The target is the excreted virulence factor EspC (type VII ESX diderm) from Streptoalloteichus.

Target sequence: MSGFDVVISALSSAGDAATRAGEQARVVDLAAVLREVTEALPGTRSADTAGKLADFWQTRIKDWSGASAAFGHDLKESARLYADNERAAEHGFSPDPGR

Starting binder sequence: SEEDEETIEEFDEFIEEMYASQKLSPAAFLIKFAKKAVKLKRKLAAKGKPDKKSPRGIILNLLSKLIKEGKKLLKTILKANGLDVDAVMAYIDS

Co-folded model of the target and the binder:
């Protein structure tokens, strides 16, 4: 495996990992557990504060998940482009720039 | 009871510290939060088996769920950044 192929493989693997990480973050339900504090301990300071934390983390998890998935797709597209350019250079023709 | 009130106060302080820490990066927040939650859970569990309906029993159950979901998200972030998941989990549980 050439040094160029090692880089392409690393980009593709990192892209897959970032895409899966974005998808897996959506399965985490930290916000729901924080809201469970409010229901389980009414009248406490935690009941109020946990609700605010739940709202904050629901948004934060959503944003992180979307950014991670988008980054993963970008990395995989970059790996594909670099692979196409390397294949064209090996065979003496340029990739189709109009795709 | 007095013990129940102390337990609720400790949990209140834990939750308020989480709120005060929300400006940290997601990874830094989750490491701090999970480690403090593990420490508090151990302290409360060391007092013996609780009545599940008591404040201590309720809080132990909530801490278990918070640790589980917090670690799950943290592992996802660590893996995405190529960081040593096992080393961070050991730190949290130390």
């Amino acid at each position: 495996m050439s040094g160029f192929d090692v880089v392409i493989s690393a980009l593709s693997s990192a892209g897959d990992a970032a895409t899966r990480a974005g998808e897996q973050a959506r399965v985490v339900d930290l916000a729901a557990v924080l809201r469970e504090v409010t229901e389980a301990l009414p009248g406490t300071r935690s009941a109020d504060t946990a609700g605010k934390l739940a709202d904050f983390w629901q948004t934060r998890i959503k944003d992180w998940s979307g950014a991670s998935a988008a980054f993963g797709h970008d990395l995989k597209e970059s790996a594909r482009l670099y692979a196409d350019n390397e294949r064209a250079a090996e065979h003496g023709f340029s990739p189709d720039p109009g795709r | 009871s007095e013990e129940d009130e102390e337990t609720i106060e400790e949990f209140d302080e834990f939750i308020e510290e989480m709120y005060a820490s929300q400006k940290l990066s997601p990874a830094a927040f989750l490491i701090k939060f999970a480690k403090k939650a593990v420490k508090l859970k151990r302290k409360l569990a060391a007092k013996g088996k609780p009545d599940k309906k008591s404040p201590r029993g309720i809080i132990l159950n909530l801490l278990s769920k918070l640790i589980k979901e917090g670690k799950k998200l943290l592992k996802t972030i660590l893996k995405a950044n190529g960081l040593d998941v096992d080393a961070v989990m050991a730190y949290i549980d130390s």

All structures and binding effects described here are predicted by computation, not measured in the laboratory.

## P26W/L73M

With P26W/L73M, predicted affinity is essentially unchanged, and the starting design remains the template. In binder helix 2, W26 keeps proline's contacts with target W57 and R60 and also reaches I61 and W64. In helix 3, M73 trades target W57 for W64. The extra hydrophobic contact brings no net gain.

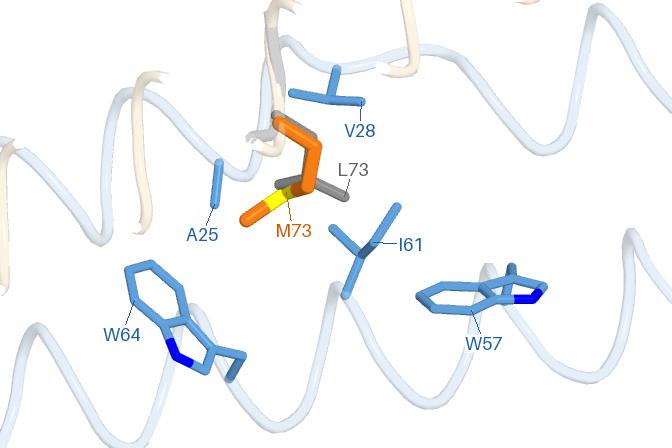
L73M beside target A25, V28, W57, I61 and W64, with the old side chain gray, the new one orange and target residues blue. In every panel, a dashed line is a polar contact in that particular model; the discussion ignores those that don't recur across predictions.

## L62Q/L73G

L62Q/L73G ranks worse than the template and is dropped. Both leucines sit in helix 3. Polar Q62 exchanges target L41 for A40, while G73 gives up A25, W57 and I61 and only grazes V28. Lost hydrophobic packing is the likely cause, though the cost cannot be divided between the mutations.

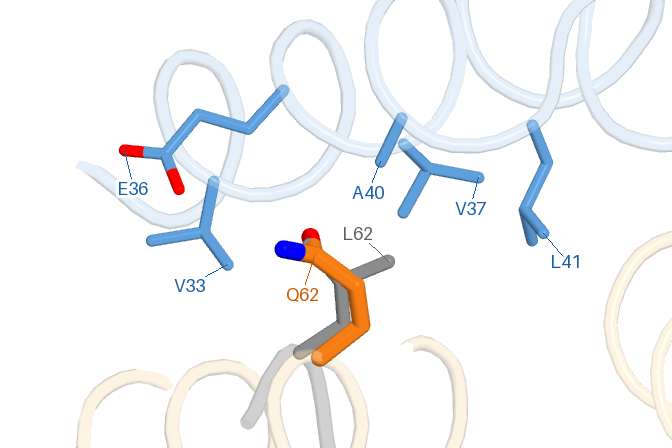
L62Q with target V33, E36, V37, A40 and L41.

## E9D

E9D scores level with the template and is not kept. In helix 1, E9 only brushes target R45, whereas the shorter aspartate forms a salt bridge with it. Binder D12 and E16 already pair with that arginine, so a third acid may add little.

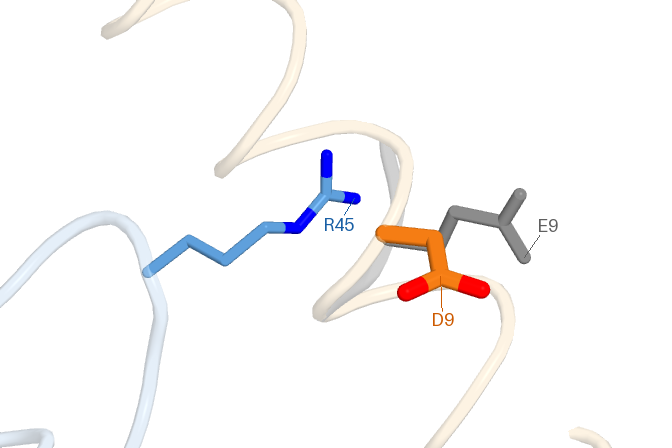
E9D beside target R45.

## I77E

Predicted binding is weaker with I77E, so isoleucine stays. In helix 3, I77 lies against target W64. Glutamate keeps that contact and adds a hydrogen bond, but binder A80 loses touch with the same tryptophan. The bond probably does not repay the cost of placing a charge against an aromatic surface.

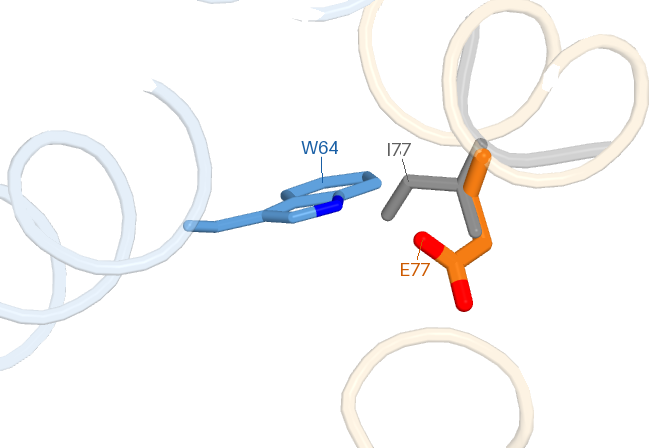
I77E beside target W64.

## E13D/E69A

E13D/E69A makes no appreciable difference to predicted affinity and is set aside. In helix 1, D13 turns a marginal contact with target R45 into a salt bridge. In helix 3, A69 still touches target L30 but loses D29, including a hydrogen bond to its backbone. The effects may cancel, or both may be small.

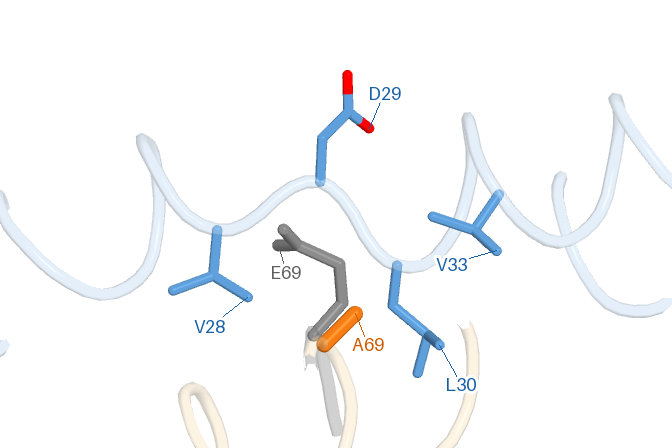
E69A with target V28, D29, L30 and V33.

## T76I

Predicted affinity is higher with T76I, which becomes the template. In helix 3, threonine touches target A21, A25 and W64; isoleucine keeps both alanines and swaps W64 for Q24. Replacing a hydroxyl with hydrocarbon while keeping the branched shape plausibly suits these small nonpolar neighbours. Elsewhere, binder F29 and L30 gain target L53 and W57, respectively, and binder E69 loses target D29.

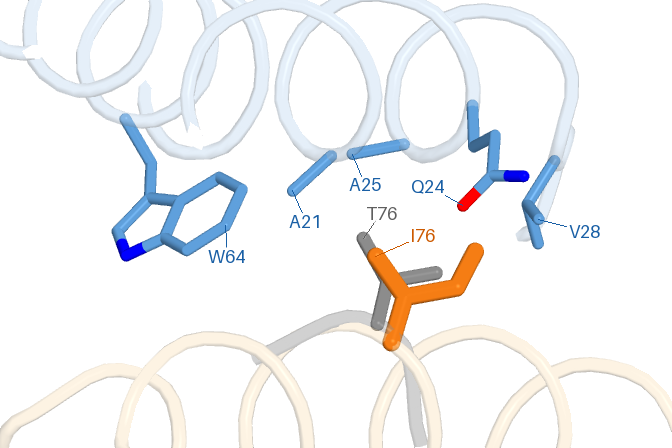
T76I with target A21, Q24, A25, V28 and W64.

## Q22W

Q22W ranks alongside the template and is not adopted. In the loop after helix 1, Q22 rests against target F56 while its backbone hydrogen-bonds to R60. Tryptophan keeps the bond but loses F56, suggesting that this side-chain contact is dispensable.

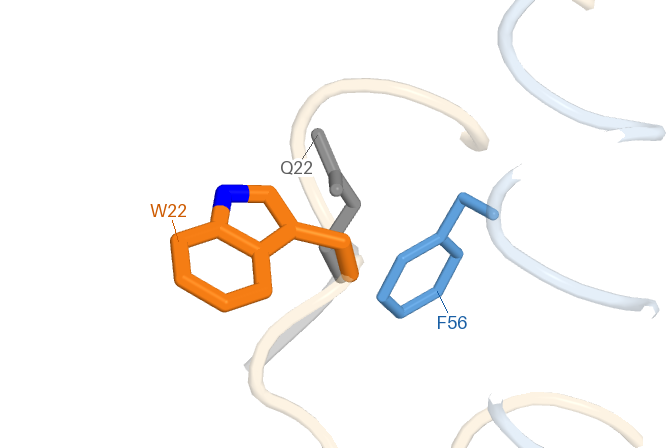
Q22W near target F56.

## I76M

I76M scores below the template, which keeps isoleucine. Methionine still meets target Q24 and A25 but shifts from A21 to V28. Hydrophobicity alone seems insufficient here: a long, flexible chain may fit the alanine surface less snugly than a compact, branched one.

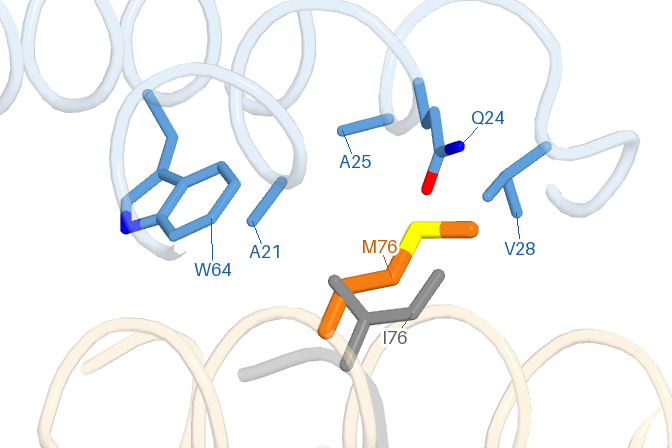
I76M with target A21, Q24, A25, V28 and W64.

## L62F/I76P

Predicted binding is far weaker with L62F/I76P, and the pair is discarded. F62 exchanges target L41 for A40, as glutamine did, and P76 loses target A25. Proline lacks a backbone NH and may distort helix 3, while phenylalanine may be too bulky for leucine's place. Neither is tested alone.

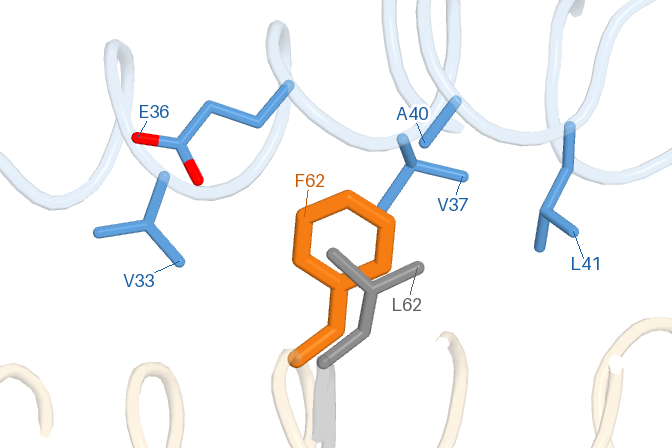
L62F with target V33, E36, V37, A40 and L41.

## D12Y

D12Y ranks worse and is not carried forward. In helix 1, D12 forms a salt bridge with target R45 and hydrogen-bonds to both the side chain and backbone of S46. Tyrosine touches both residues, but its only hydrogen bond, to S46, comes from its own backbone. Binder I8, I15 and E16 also lose contacts. A small acid appears to fit this polar site better than a neutral ring.

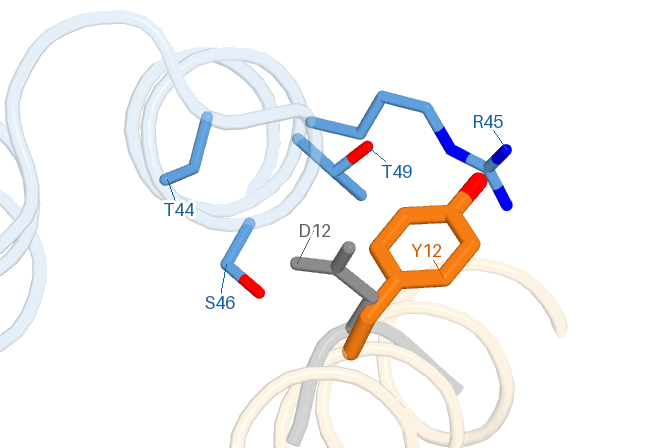
D12Y with target T44, R45, S46 and T49.

## D12S/E16W

D12S/E16W scores far below the template, which is retained. Both helix 1 acids lose their salt bridges to target R45. S12 scarcely reaches R45 or S46, and W16 makes only glancing contact with R45 and T49. Binder E9 picks up a bridge to R45, but apparently cannot replace the original network.

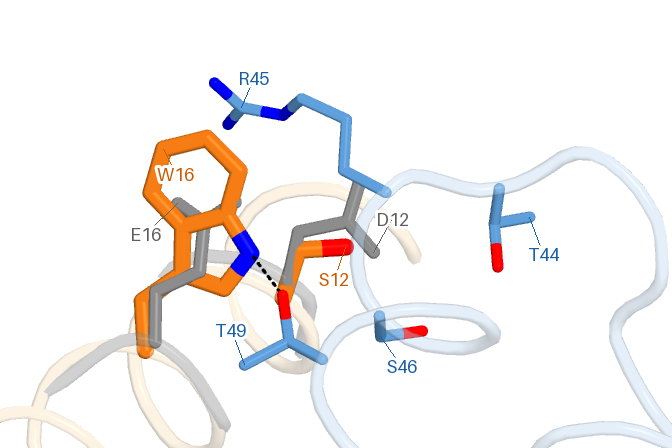
D12S/E16W with target T44, R45, S46 and T49.

## F33N

Predicted affinity holds steady with F33N, and the template is unchanged. In helix 2, binder F33 touches target L30, whereas asparagine makes no lasting contact with the target. The ring therefore seems to contribute little.

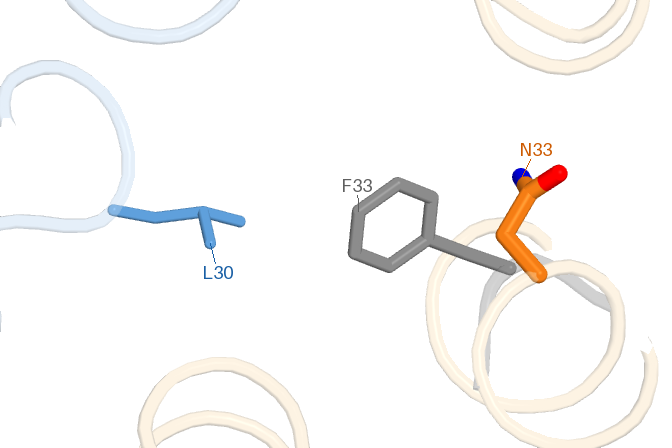
F33N near target L30.

## E69D

E69D scores about even with the template and is left out. In the template, binder E69 lies against target L30 and V33; the shorter aspartate touches V28 instead. Together with the earlier alanine variant, this suggests a tolerant position.

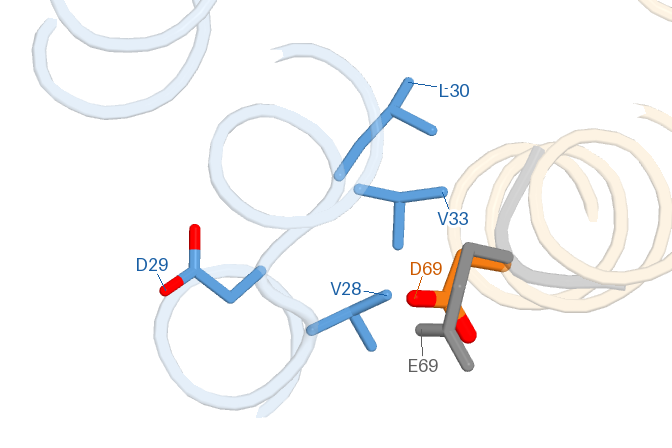
E69D with target V28, D29, L30 and V33.

## Q22M/L24W

Q22M/L24W leaves predicted binding much as it was and is not kept. M22 retains target F56 and adds L53, while W24 gains no contact. Both loop positions still hydrogen-bond to target R60 through their backbones, which may explain why they accept different side chains.

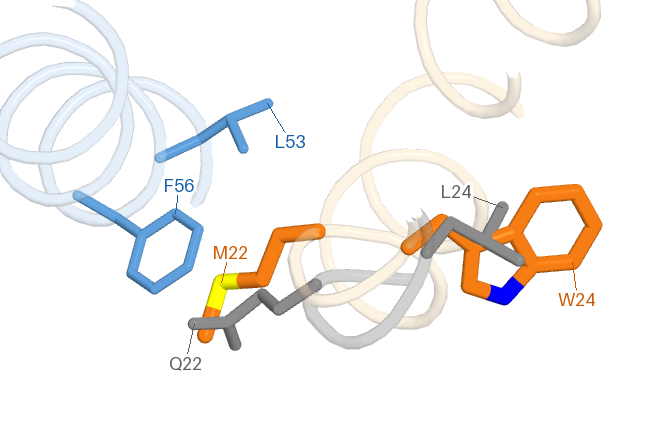
Q22M/L24W near target L53 and F56.

## E16I/I77A

Predicted affinity is lower with E16I/I77A, so neither mutation is adopted. I16 still touches target R45 but loses the salt bridge and the T49 contact. A77 remains against target W64 with less surface to offer. Either the missing charge or the smaller side chain could account for the drop.

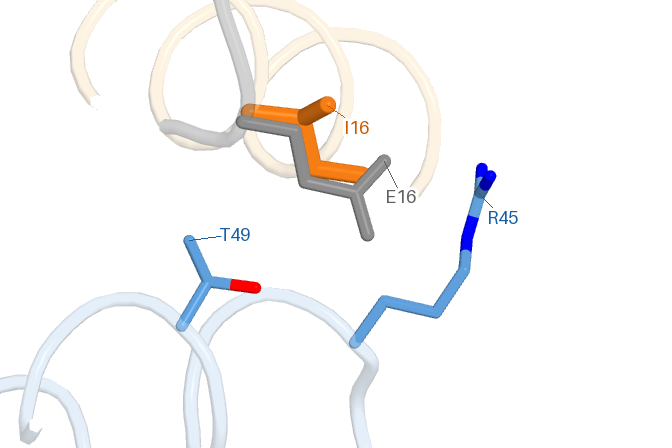
E16I with target R45 and T49.

## I76V

I76V ranks on a par with the template, and isoleucine stays. Valine keeps target A21, Q24 and A25 and also touches W64. Like isoleucine, it is nonpolar and branches close to the backbone, a combination that threonine and methionine each only half supply.

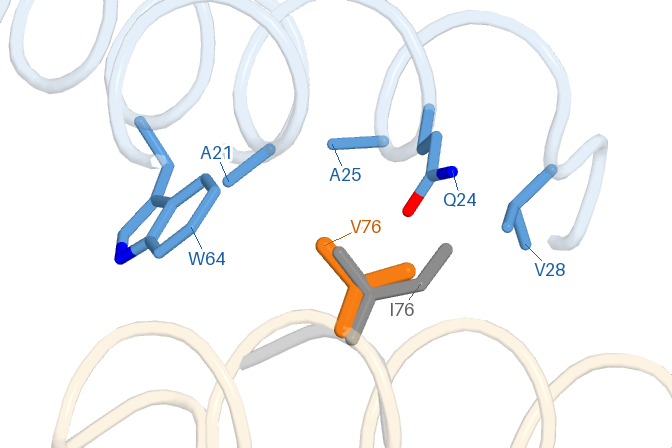
I76V with target A21, Q24, A25, V28 and W64.

## M18Q/Q22R

M18Q/Q22R ranks better and becomes the template. In helix 1, Q18 only skims target L53, as methionine did. R22 keeps glutamine's contact with target F56 and the backbone bond to R60. Binder E69 regains its hydrogen bond to the backbone of target D29, although this brings two negative charges close. The contacts do not clearly explain the gain, and neither mutation can be credited alone.

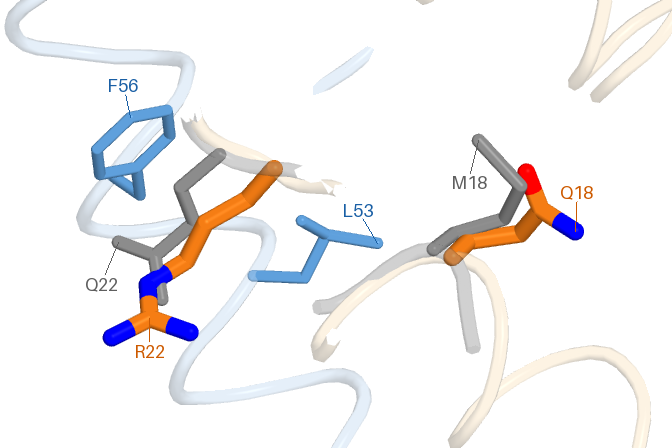
M18Q/Q22R near target L53 and F56.

## The final design

The best design carries M18Q/Q22R/T76I. It ranks far better than the starting binder, and its interface is predicted with confidence.

Final binder sequence: SEEDEETIEEFDEFIEEQYASRKLSPAAFLIKFAKKAVKLKRKLAAKGKPDKKSPRGIILNLLSKLIKEGKKLLKIILKANGLDVDAVMAYIDS

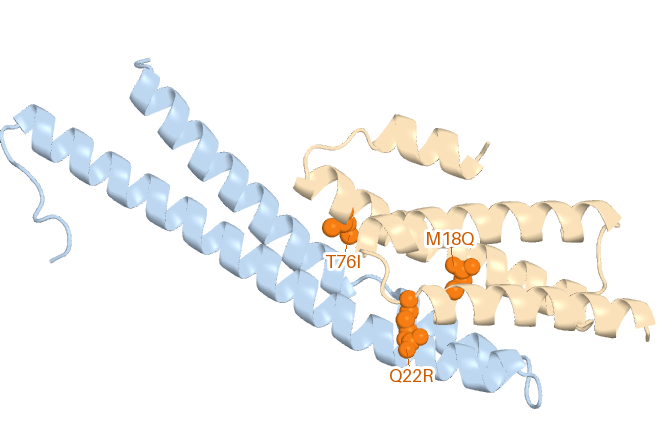
The final complex, with the target pale blue, the binder pale orange and side chains that differ from the start as orange spheres.

## What the target wants

The predictions favor a long hydrophobic interface with a polar anchor at target R45 and S46. Binder D12 supplies a salt bridge and hydrogen bonds there, and an acid at 16 probably supports it. Additional bridges from positions 9 or 13 show no benefit.

In helix 3, the predictions favor isoleucine or valine at 76, facing target A21 and A25, and isoleucine at 77 against target W64. Leucine at 62 and leucine or methionine at 73 also look suitable, though the evidence comes from paired mutations. Binder F11, I15, Y19 and L66 cover more of the target's hydrophobic surface but are untested.

Positions 24, 26, 33 and 69 appear tolerant. The loop's backbone bonds to target R60 persist across substitutions, and R22 is favored together with Q18.

The predictions argue against removing the acid at 12, putting glutamate at 77 or using methionine at 76. Glycine or proline at the contact positions of helix 3 also looks risky, and adding tryptophans for extra contact brings no predicted gain.